Side-chain swaps in a nanobody against a type II secretory pathway component

The target is a type II secretory pathway component from the Stutzerimonas stutzeri subgroup, possibly a single domain of it: MTAAVERQAPATLHLQAIFRGAQSARAVLNGQSLRVGDTLADARVLAINTNSVLIERDGQQQTLRLVAPIITPSQVRP

The binder is a nanobody that starts as: QVQLQESGGGLVQAGGSLRLSCAASGSIDRIVAAGWYRQAPGKQREFVAISLDVGTLYAGSVKGRFTISRDNAKNTVYLQMNSLEPEDTAVYYCNVFANDSLYWGQGTQVTVSA

Backbone model:
Amino acid sequence: MTAAVERQAPATLHLQAIFRGAQSARAVLNGQSLRVGDTLADARVLAINTNSVLIERDGQQQTLRLVAPIITPSQVRP
Amino acid sequence: QVQLQESGGGLVQAGGSLRLSCAASGSIDRIVAAGWYRQAPGKQREFVAISLDVGTLYAGSVKGRFTISRDNAKNTVYLQMNSLEPEDTAVYYCNVFANDSLYWGQGTQVTVSA
């Protein structure tokens, strides 16, 4: 009856944006706007910092960093 | 370049108290979150307490016996442990979320004898 054998690793979470209000911050993870204390995909948001978010999932803490839209012009040279 | 050093562990009889300290050294902008975890022999590491900007959280097993605090001027995190029980025996680890990174200490042993 258990589905544990068919269970894949937990979905990868991507931190896409951080928005700061006067009294609170919000983080966009996988397209969802979350506050400290909110849960997505078995992960709970513990803290929102300048460019990163601390989450807890399965009893483990993990830091997610902003995925910057990096343009790497050094790889395309005139 | 950030190092955490726990101290204050040791051997104590059941019913006793210990205060753990976790001093953070190095280049730290601001401690955004700080916490304590513990790991007993043969068991998985478990959450004990965390200090967040919005408040504190504790594991149910330490209900009202443990108090997390911090002194931001000294970049130091504390865990006051009262009414200790043999089941509290473990290596206690602090962690600190700062510089957009999570740092862990090396751990300090707490042993509670019956």

The site on the target takes in the strand residues Arg20, Gly37, Val45 to Asn49, Ser52, Leu54, Glu56, Gln61, Thr63 and Arg65, along with Val36, Thr50 and Asn51 in loops. All structures and binding changes described here are computed from modelled interfaces, not measured. Numbering is sequential along each chain and follows no antibody scheme. Target residues are labelled as such; all others belong to the nanobody, whose binding loops are CDR1, CDR2 and CDR3. Each variant is built on and compared with the incumbent, the best design so far.

Variant 1. Carrying Ser101 to Asp in CDR3, the nanobody probably binds about as well as the starting design. The starting design cannot be placed reliably on the target, so the serine has no contacts to compare. The aspartate forms a salt bridge with target Arg65, but pairing these opposite charges brings no clear advantage, and the swap is set aside.

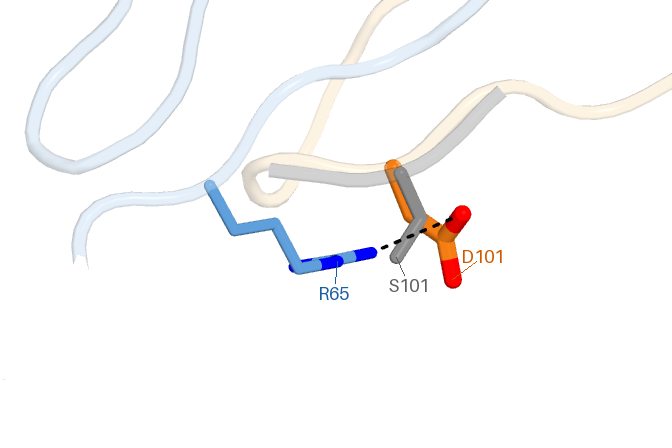
Ser101 to Asp beside target Arg65, with the old side chain in gray, the new one in orange and target residues in blue. In every panel, a dashed line is a polar contact in that particular model; the text counts only contacts that most of the models share.

Variant 2. If Leu102 in CDR3 is changed to Phe, binding is likely to be poorer. A branched aliphatic side chain gives way to a larger, flat ring. Neither design settles into a dependable position on the target, so contacts cannot explain the loss. Leu102 stays.

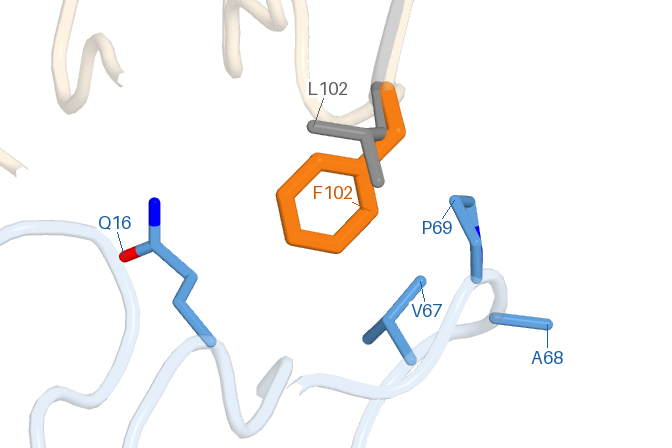
Leu102 to Phe, with the old binder laid onto the new pose, and target Gln16, Val67, Ala68 and Pro69.

Variant 3. With Val32 to Trp in CDR1, the modelled interaction is strengthened. Where the valine had no well-defined placement, the tryptophan lies against target Arg20 and Asn49 and hydrogen-bonds to the latter. An indole offers both a broad face and an NH donor, which plausibly suits these polar side chains better than a small hydrocarbon does. This variant becomes the incumbent.

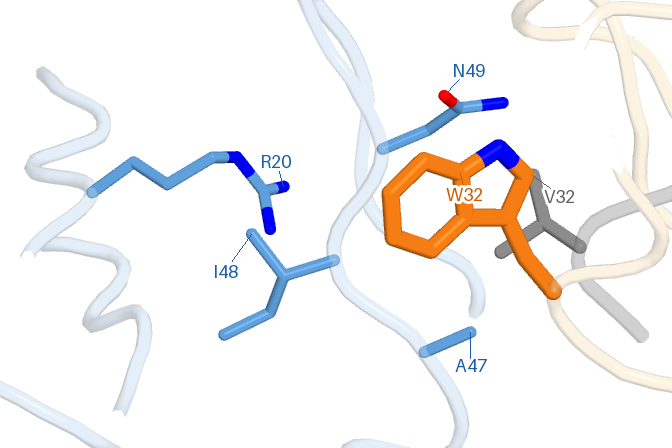
Val32 to Trp with target Arg20, Ala47, Ile48 and Asn49.

Variant 4. For Ala33 to Leu in CDR1, the expectation is a large loss of affinity. The alanine only grazes target Ala47 and Leu54, which might suggest room for more hydrocarbon. With leucine, however, the nanobody no longer has a reliable binding position. Leucine probably reaches too far for the space, a reminder that a light contact need not mean a large cavity. The swap is dropped.

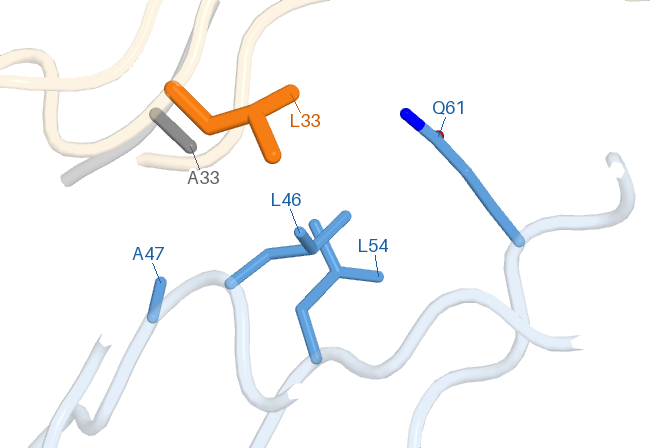
Ala33 to Leu with target Leu46, Ala47, Leu54 and Gln61.

Variant 5. Here Asp100 to Leu in CDR3 lowers predicted binding. The aspartate nestles against the target turn from Asn49 to Ser52, hydrogen-bonding to the backbone of target Thr50, Asn51 and Ser52 and to that serine's side chain. Its own backbone bonds to target Arg65. A carboxylate is well suited to gathering the NH groups of a turn, whereas leucine's side chain accepts no hydrogen bonds. That probably explains why the variant's placement becomes uncertain, and Asp100 is retained.

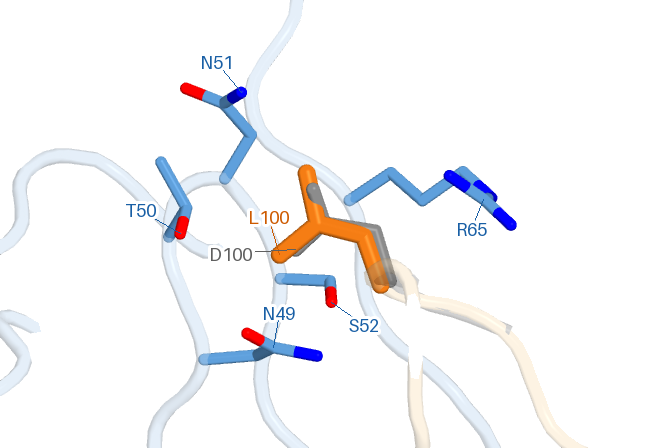
Asp100 to Leu, laid onto the earlier design's pose, with target Asn49 to Ser52 and Arg65.

Variant 6. With Leu52 to Trp in CDR2, and Asn99 to Ser and Asp100 to Leu in CDR3, predicted recognition is far poorer than the incumbent's. Before the swaps, Leu52 rests on target Leu46, Asn99 brushes target Asn49 and Asp100 holds the turn. Afterwards no dependable arrangement remains. Leu100 alone is already unfavorable, and the larger loss here suggests a further cost from the bulky tryptophan, the serine or both. None of the swaps is kept.

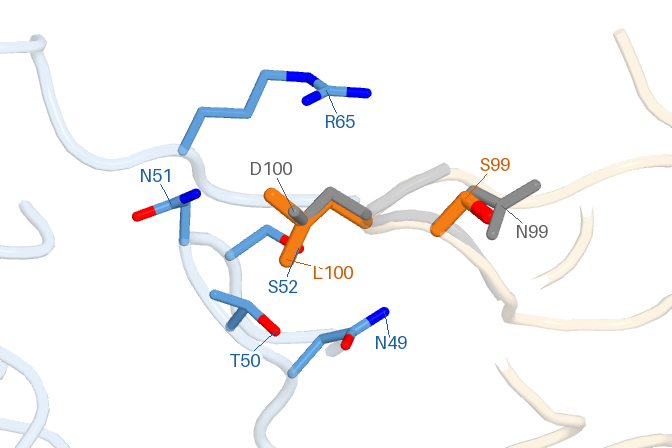
Asp100 to Leu and Asn99 to Ser, laid onto the earlier design's pose, with target Asn49 to Ser52 and Arg65.

Variant 7. Carrying Phe97 to Trp in CDR3, the nanobody is probably a much weaker binder than the incumbent. The phenyl ring sits in the middle of the site, against target Ala47, Asn49, Ser52, Val53, Leu54 and Thr63. With tryptophan, the complex is no longer well defined. The likely reason is a close fit around phenylalanine that a differently shaped side chain cannot reproduce, even an aromatic one. Phe97 stays.

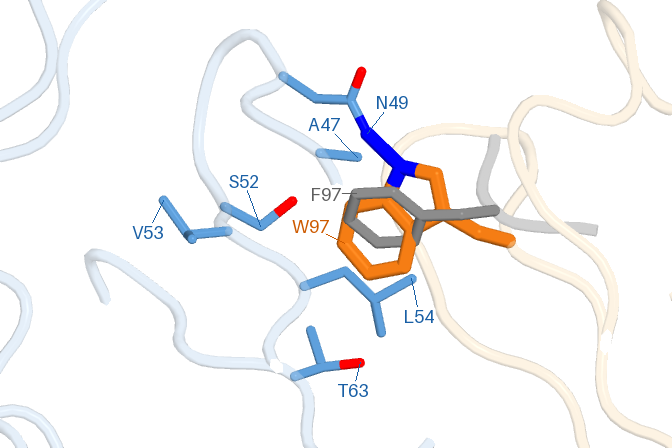
Phe97 to Trp with target Ala47, Asn49, Ser52, Val53, Leu54 and Thr63.

Variant 8. If Leu52 in CDR2 is shortened to Ala, binding is likely to be poorer. Leucine packs against target Leu46, while alanine's methyl group hardly reaches it. The nanobody keeps a defined position but appears to lose useful hydrophobic burial, so the incumbent stands.

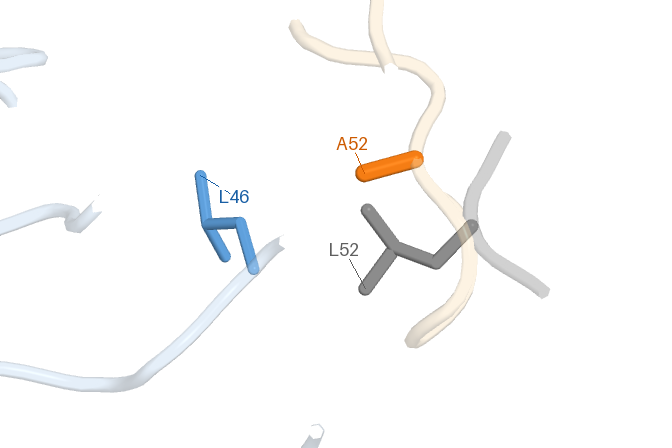
Leu52 to Ala beside target Leu46.

Variant 9. With Arg30 to Ser and Trp32 to Val in CDR1, plus Ser101 to Val in CDR3, the modelled interaction is weakened. Position 30 makes no lasting contact in either form. Val32 lies on target Ala47, giving up the tryptophan's packing on target Arg20 and Asn49 and its hydrogen bond. Val101 loses the serine's hydrogen bond to target Arg65. Variant 3 makes the missing tryptophan a likely cause, though the other swaps may contribute. All are discarded.

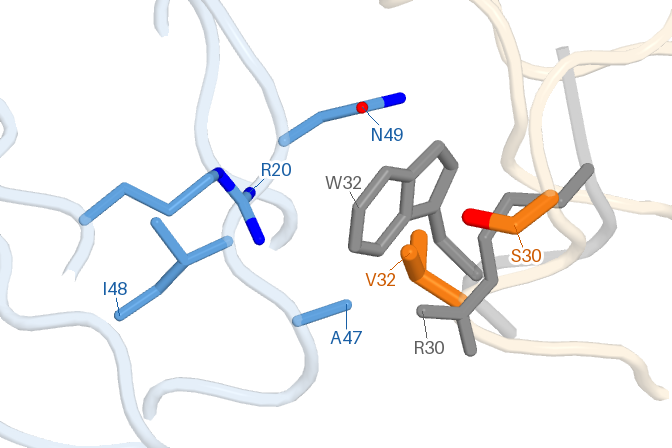
Trp32 to Val and Arg30 to Ser with target Arg20, Ala47, Ile48 and Asn49.

Variant 10. For Ile50 to Lys in CDR2, the expectation is a gain in affinity. The isoleucine makes only glancing contact with target Leu46 and Gln61. The longer lysine carries a positive charge to target Glu56 and forms a salt bridge. This apparently outweighs a loss elsewhere, as framework Tyr37 stops packing against target Gln61. Lys50 joins Trp32 in the new incumbent.

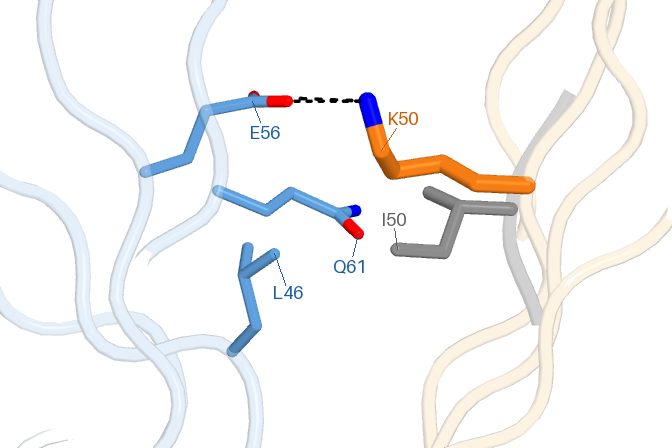
Ile50 to Lys with target Leu46, Glu56 and Gln61.

Variant 11. Here Ala33 to Val and Ala34 to Gly in CDR1, together with Leu52 to Ile in CDR2, raise predicted binding. Val33 packs against target Leu46 and Leu54, where alanine only skimmed target Ala47 and Leu54. Position 34 has no persistent contact before or after, and Ile52 rests on target Leu46 as leucine did. Valine may fill a shallow hollow that the leucine of variant 4 overfills, but the gain can only be assigned to the swaps as a group. All three are carried forward.

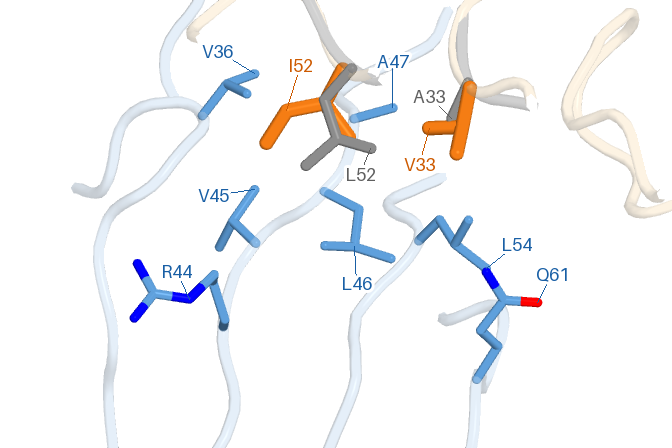
Ala33 to Val and Leu52 to Ile with target Val36, Arg44 to Ala47, Leu54 and Gln61.

Variant 12. With Ser101 to Asp in CDR3, now on the current incumbent, predicted recognition is about unchanged. The serine is only just in contact with target Arg65, and the aspartate again makes a salt bridge to it. A charge pair can cost as much in lost hydration as it returns in attraction, which may be why this one is neutral in both backgrounds. Ser101 stays.

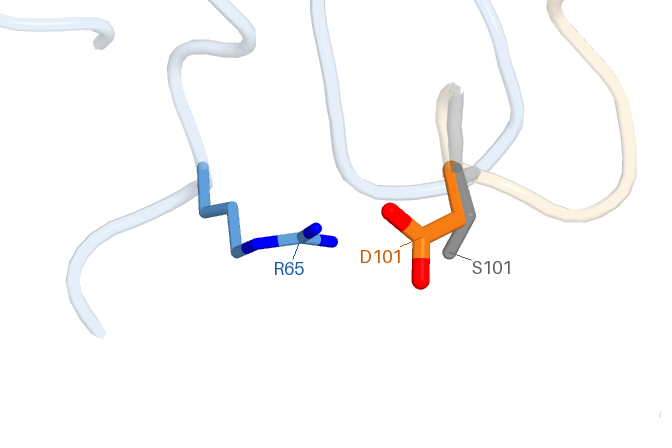
Ser101 to Asp beside target Arg65.

Variant 13. Carrying Asp29 to Glu in CDR1, and Phe97 to Ile and Leu102 to Phe in CDR3, the nanobody is probably a far weaker binder. In the incumbent, Asp29 grazes target Asn49, Phe97 covers target Ala47, Asn49, Leu54 and Thr63, and Leu102 leans on target Leu54 and Gln61. The variant cannot be placed reliably. Isoleucine lacks the flat ring at 97, and Phe102 is unfavorable alone in variant 2, so either could be responsible; the effect of Glu29 is unknown. The incumbent is unchanged.

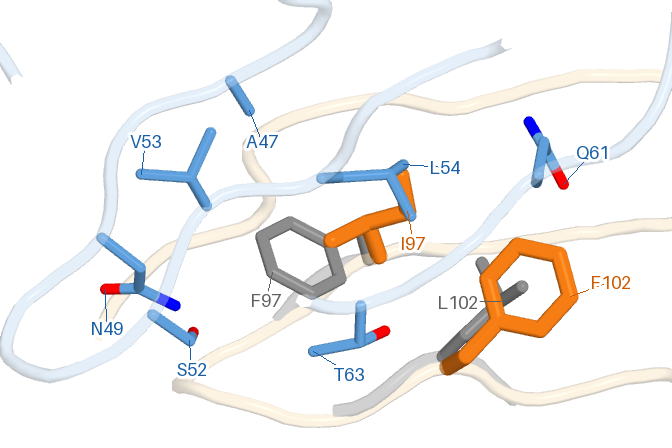
Phe97 to Ile and Leu102 to Phe, laid onto the earlier design's pose, with target Ala47, Asn49, Ser52, Val53, Leu54, Gln61 and Thr63.

Variant 14. If Lys50 to Gly in CDR2 is combined with Asp100 to Ile and Leu102 to Lys in CDR3, binding is likely to be much poorer. Glycine removes the side chain that runs along target Leu46 to target Glu56. Isoleucine cannot hydrogen-bond to the turn as aspartate does, and lysine puts a charge where Leu102 meets target Leu54 and Gln61. No well-defined complex results, and the blame cannot be divided among the swaps. None is adopted.

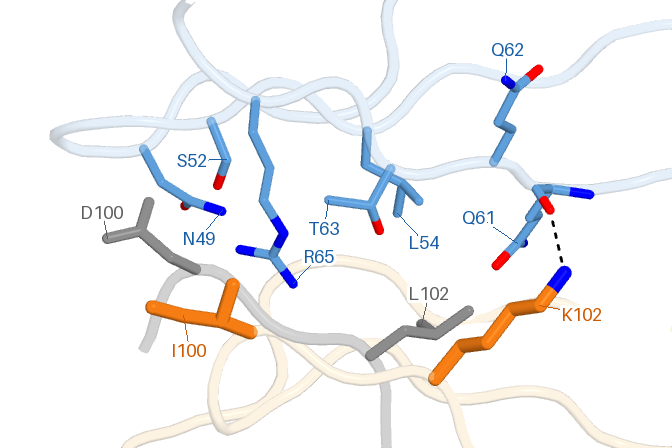
Asp100 to Ile and Leu102 to Lys with target Asn49, Ser52, Leu54, Gln61, Gln62, Thr63 and Arg65.

Variant 15. With Asp29 to Gln in CDR1, and Phe97 to Ser and Asp100 to Gln in CDR3, the modelled interaction is greatly weakened. Asp29 has only its light touch on target Asn49 to lose. Serine, however, is too small to replace the central ring, and glutamine, though polar, is longer than aspartate and uncharged. The nanobody's position becomes uncertain, plausibly because both CDR3 anchors change at once. The incumbent remains.

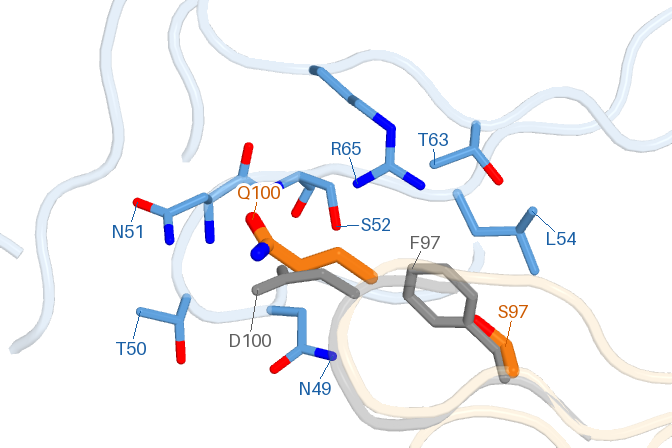
Asp100 to Gln and Phe97 to Ser, laid onto the earlier design's pose, with target Asn49 to Ser52, Leu54, Thr63 and Arg65.

Variant 16. For Lys50 to Ile in CDR2, the expectation is a loss of affinity. Both side chains pack on target Leu46, but only lysine pairs with target Glu56. Elsewhere, Tyr37 regains target Gln61, the Asp100 backbone gains a hydrogen bond to target Asn49, and Trp32 loses its own bond to that residue. This reversal agrees with variant 10 and points to the salt bridge as lysine's advantage. Lys50 is kept.

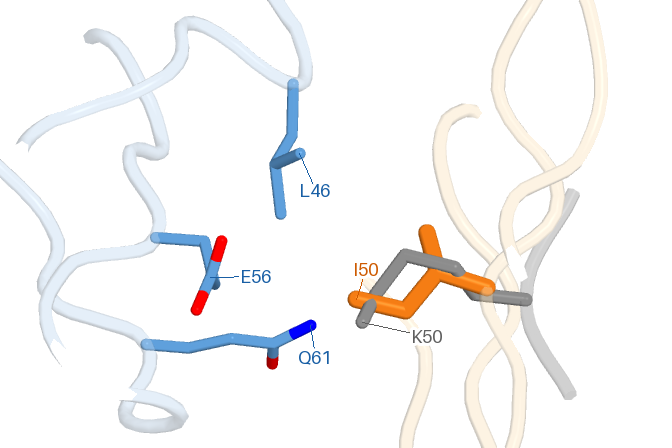
Lys50 to Ile with target Leu46, Glu56 and Gln61.

Variant 17. Here Val33 to Ala in CDR1, with Ile52 to Leu and Val54 to Thr in CDR2, lowers predicted binding. Ala33 retreats from packing on target Leu46 and Leu54 to a faint contact with target Ala47 and Leu54. Position 52 still rests on target Leu46 and position 54 on target Val36, while Phe97 picks up target Ser52 and Val53. Looser packing at 33 would fit variant 11, but threonine also brings a polar hydroxyl to a hydrophobic contact, and no swap is isolated. The set is rejected.

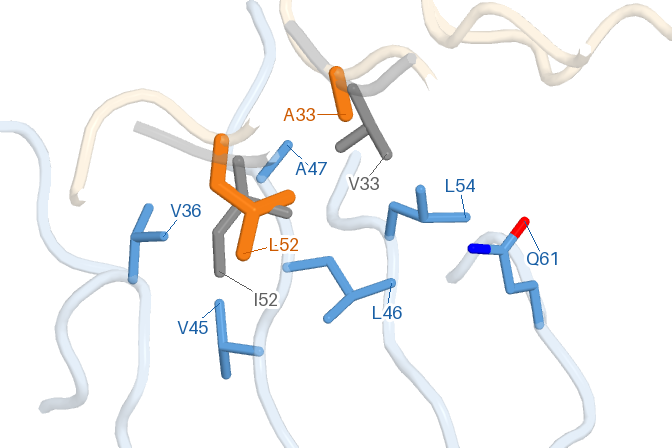
Val33 to Ala and Ile52 to Leu with target Val36, Val45, Leu46, Ala47, Leu54 and Gln61.

The best design overall is variant 11, which carries Val32 to Trp, Ala33 to Val, Ala34 to Gly, Ile50 to Lys and Leu52 to Ile. It is predicted to bind far better than the starting design, through a confidently modelled interface. Its sequence is: QVQLQESGGGLVQAGGSLRLSCAASGSIDRIWVGGWYRQAPGKQREFVAKSIDVGTLYAGSVKGRFTISRDNAKNTVYLQMNSLEPEDTAVYYCNVFANDSLYWGQGTQVTVSA

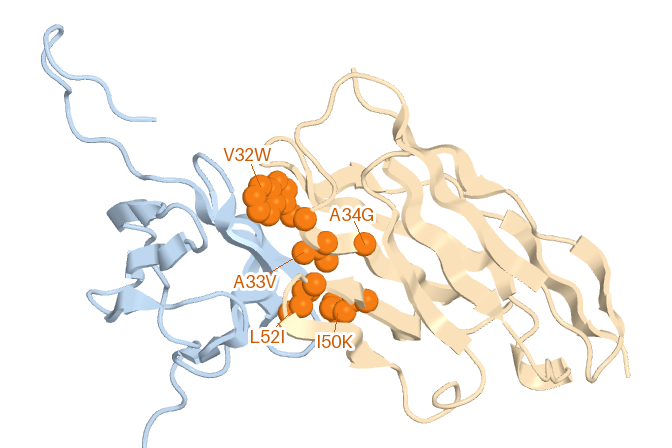
The final complex, with the target in pale blue, the binder in pale orange and side chains that differ from the start as orange spheres.

For this target, the predictions favor closely fitted hydrophobic side chains over the strands, with specific polar partners around them. In CDR3, Phe97 covers target Ala47, Asn49, Leu54 and Thr63, and the short carboxylate of Asp100 holds the turn at target Thr50 to Ser52. Leu102 lies on target Leu54 and Gln61, and Asn95, never varied, hydrogen-bonds to target Gln61. In CDR1, the model prefers Trp32 for packing and hydrogen bonding at target Asn49, and the best design places a compact Val33 against target Leu46 and Leu54. CDR2 is best served by Lys50 reaching target Glu56 and a branched aliphatic residue at 52 on target Leu46, with Val54 meeting target Val36.

The predictions argue against replacing Phe97 or Asp100, enlarging position 33 to leucine or 102 to phenylalanine, trimming 52 to alanine, and giving up the charge at 50. A salt bridge from position 101 to target Arg65 is tolerated, but is expected to add little.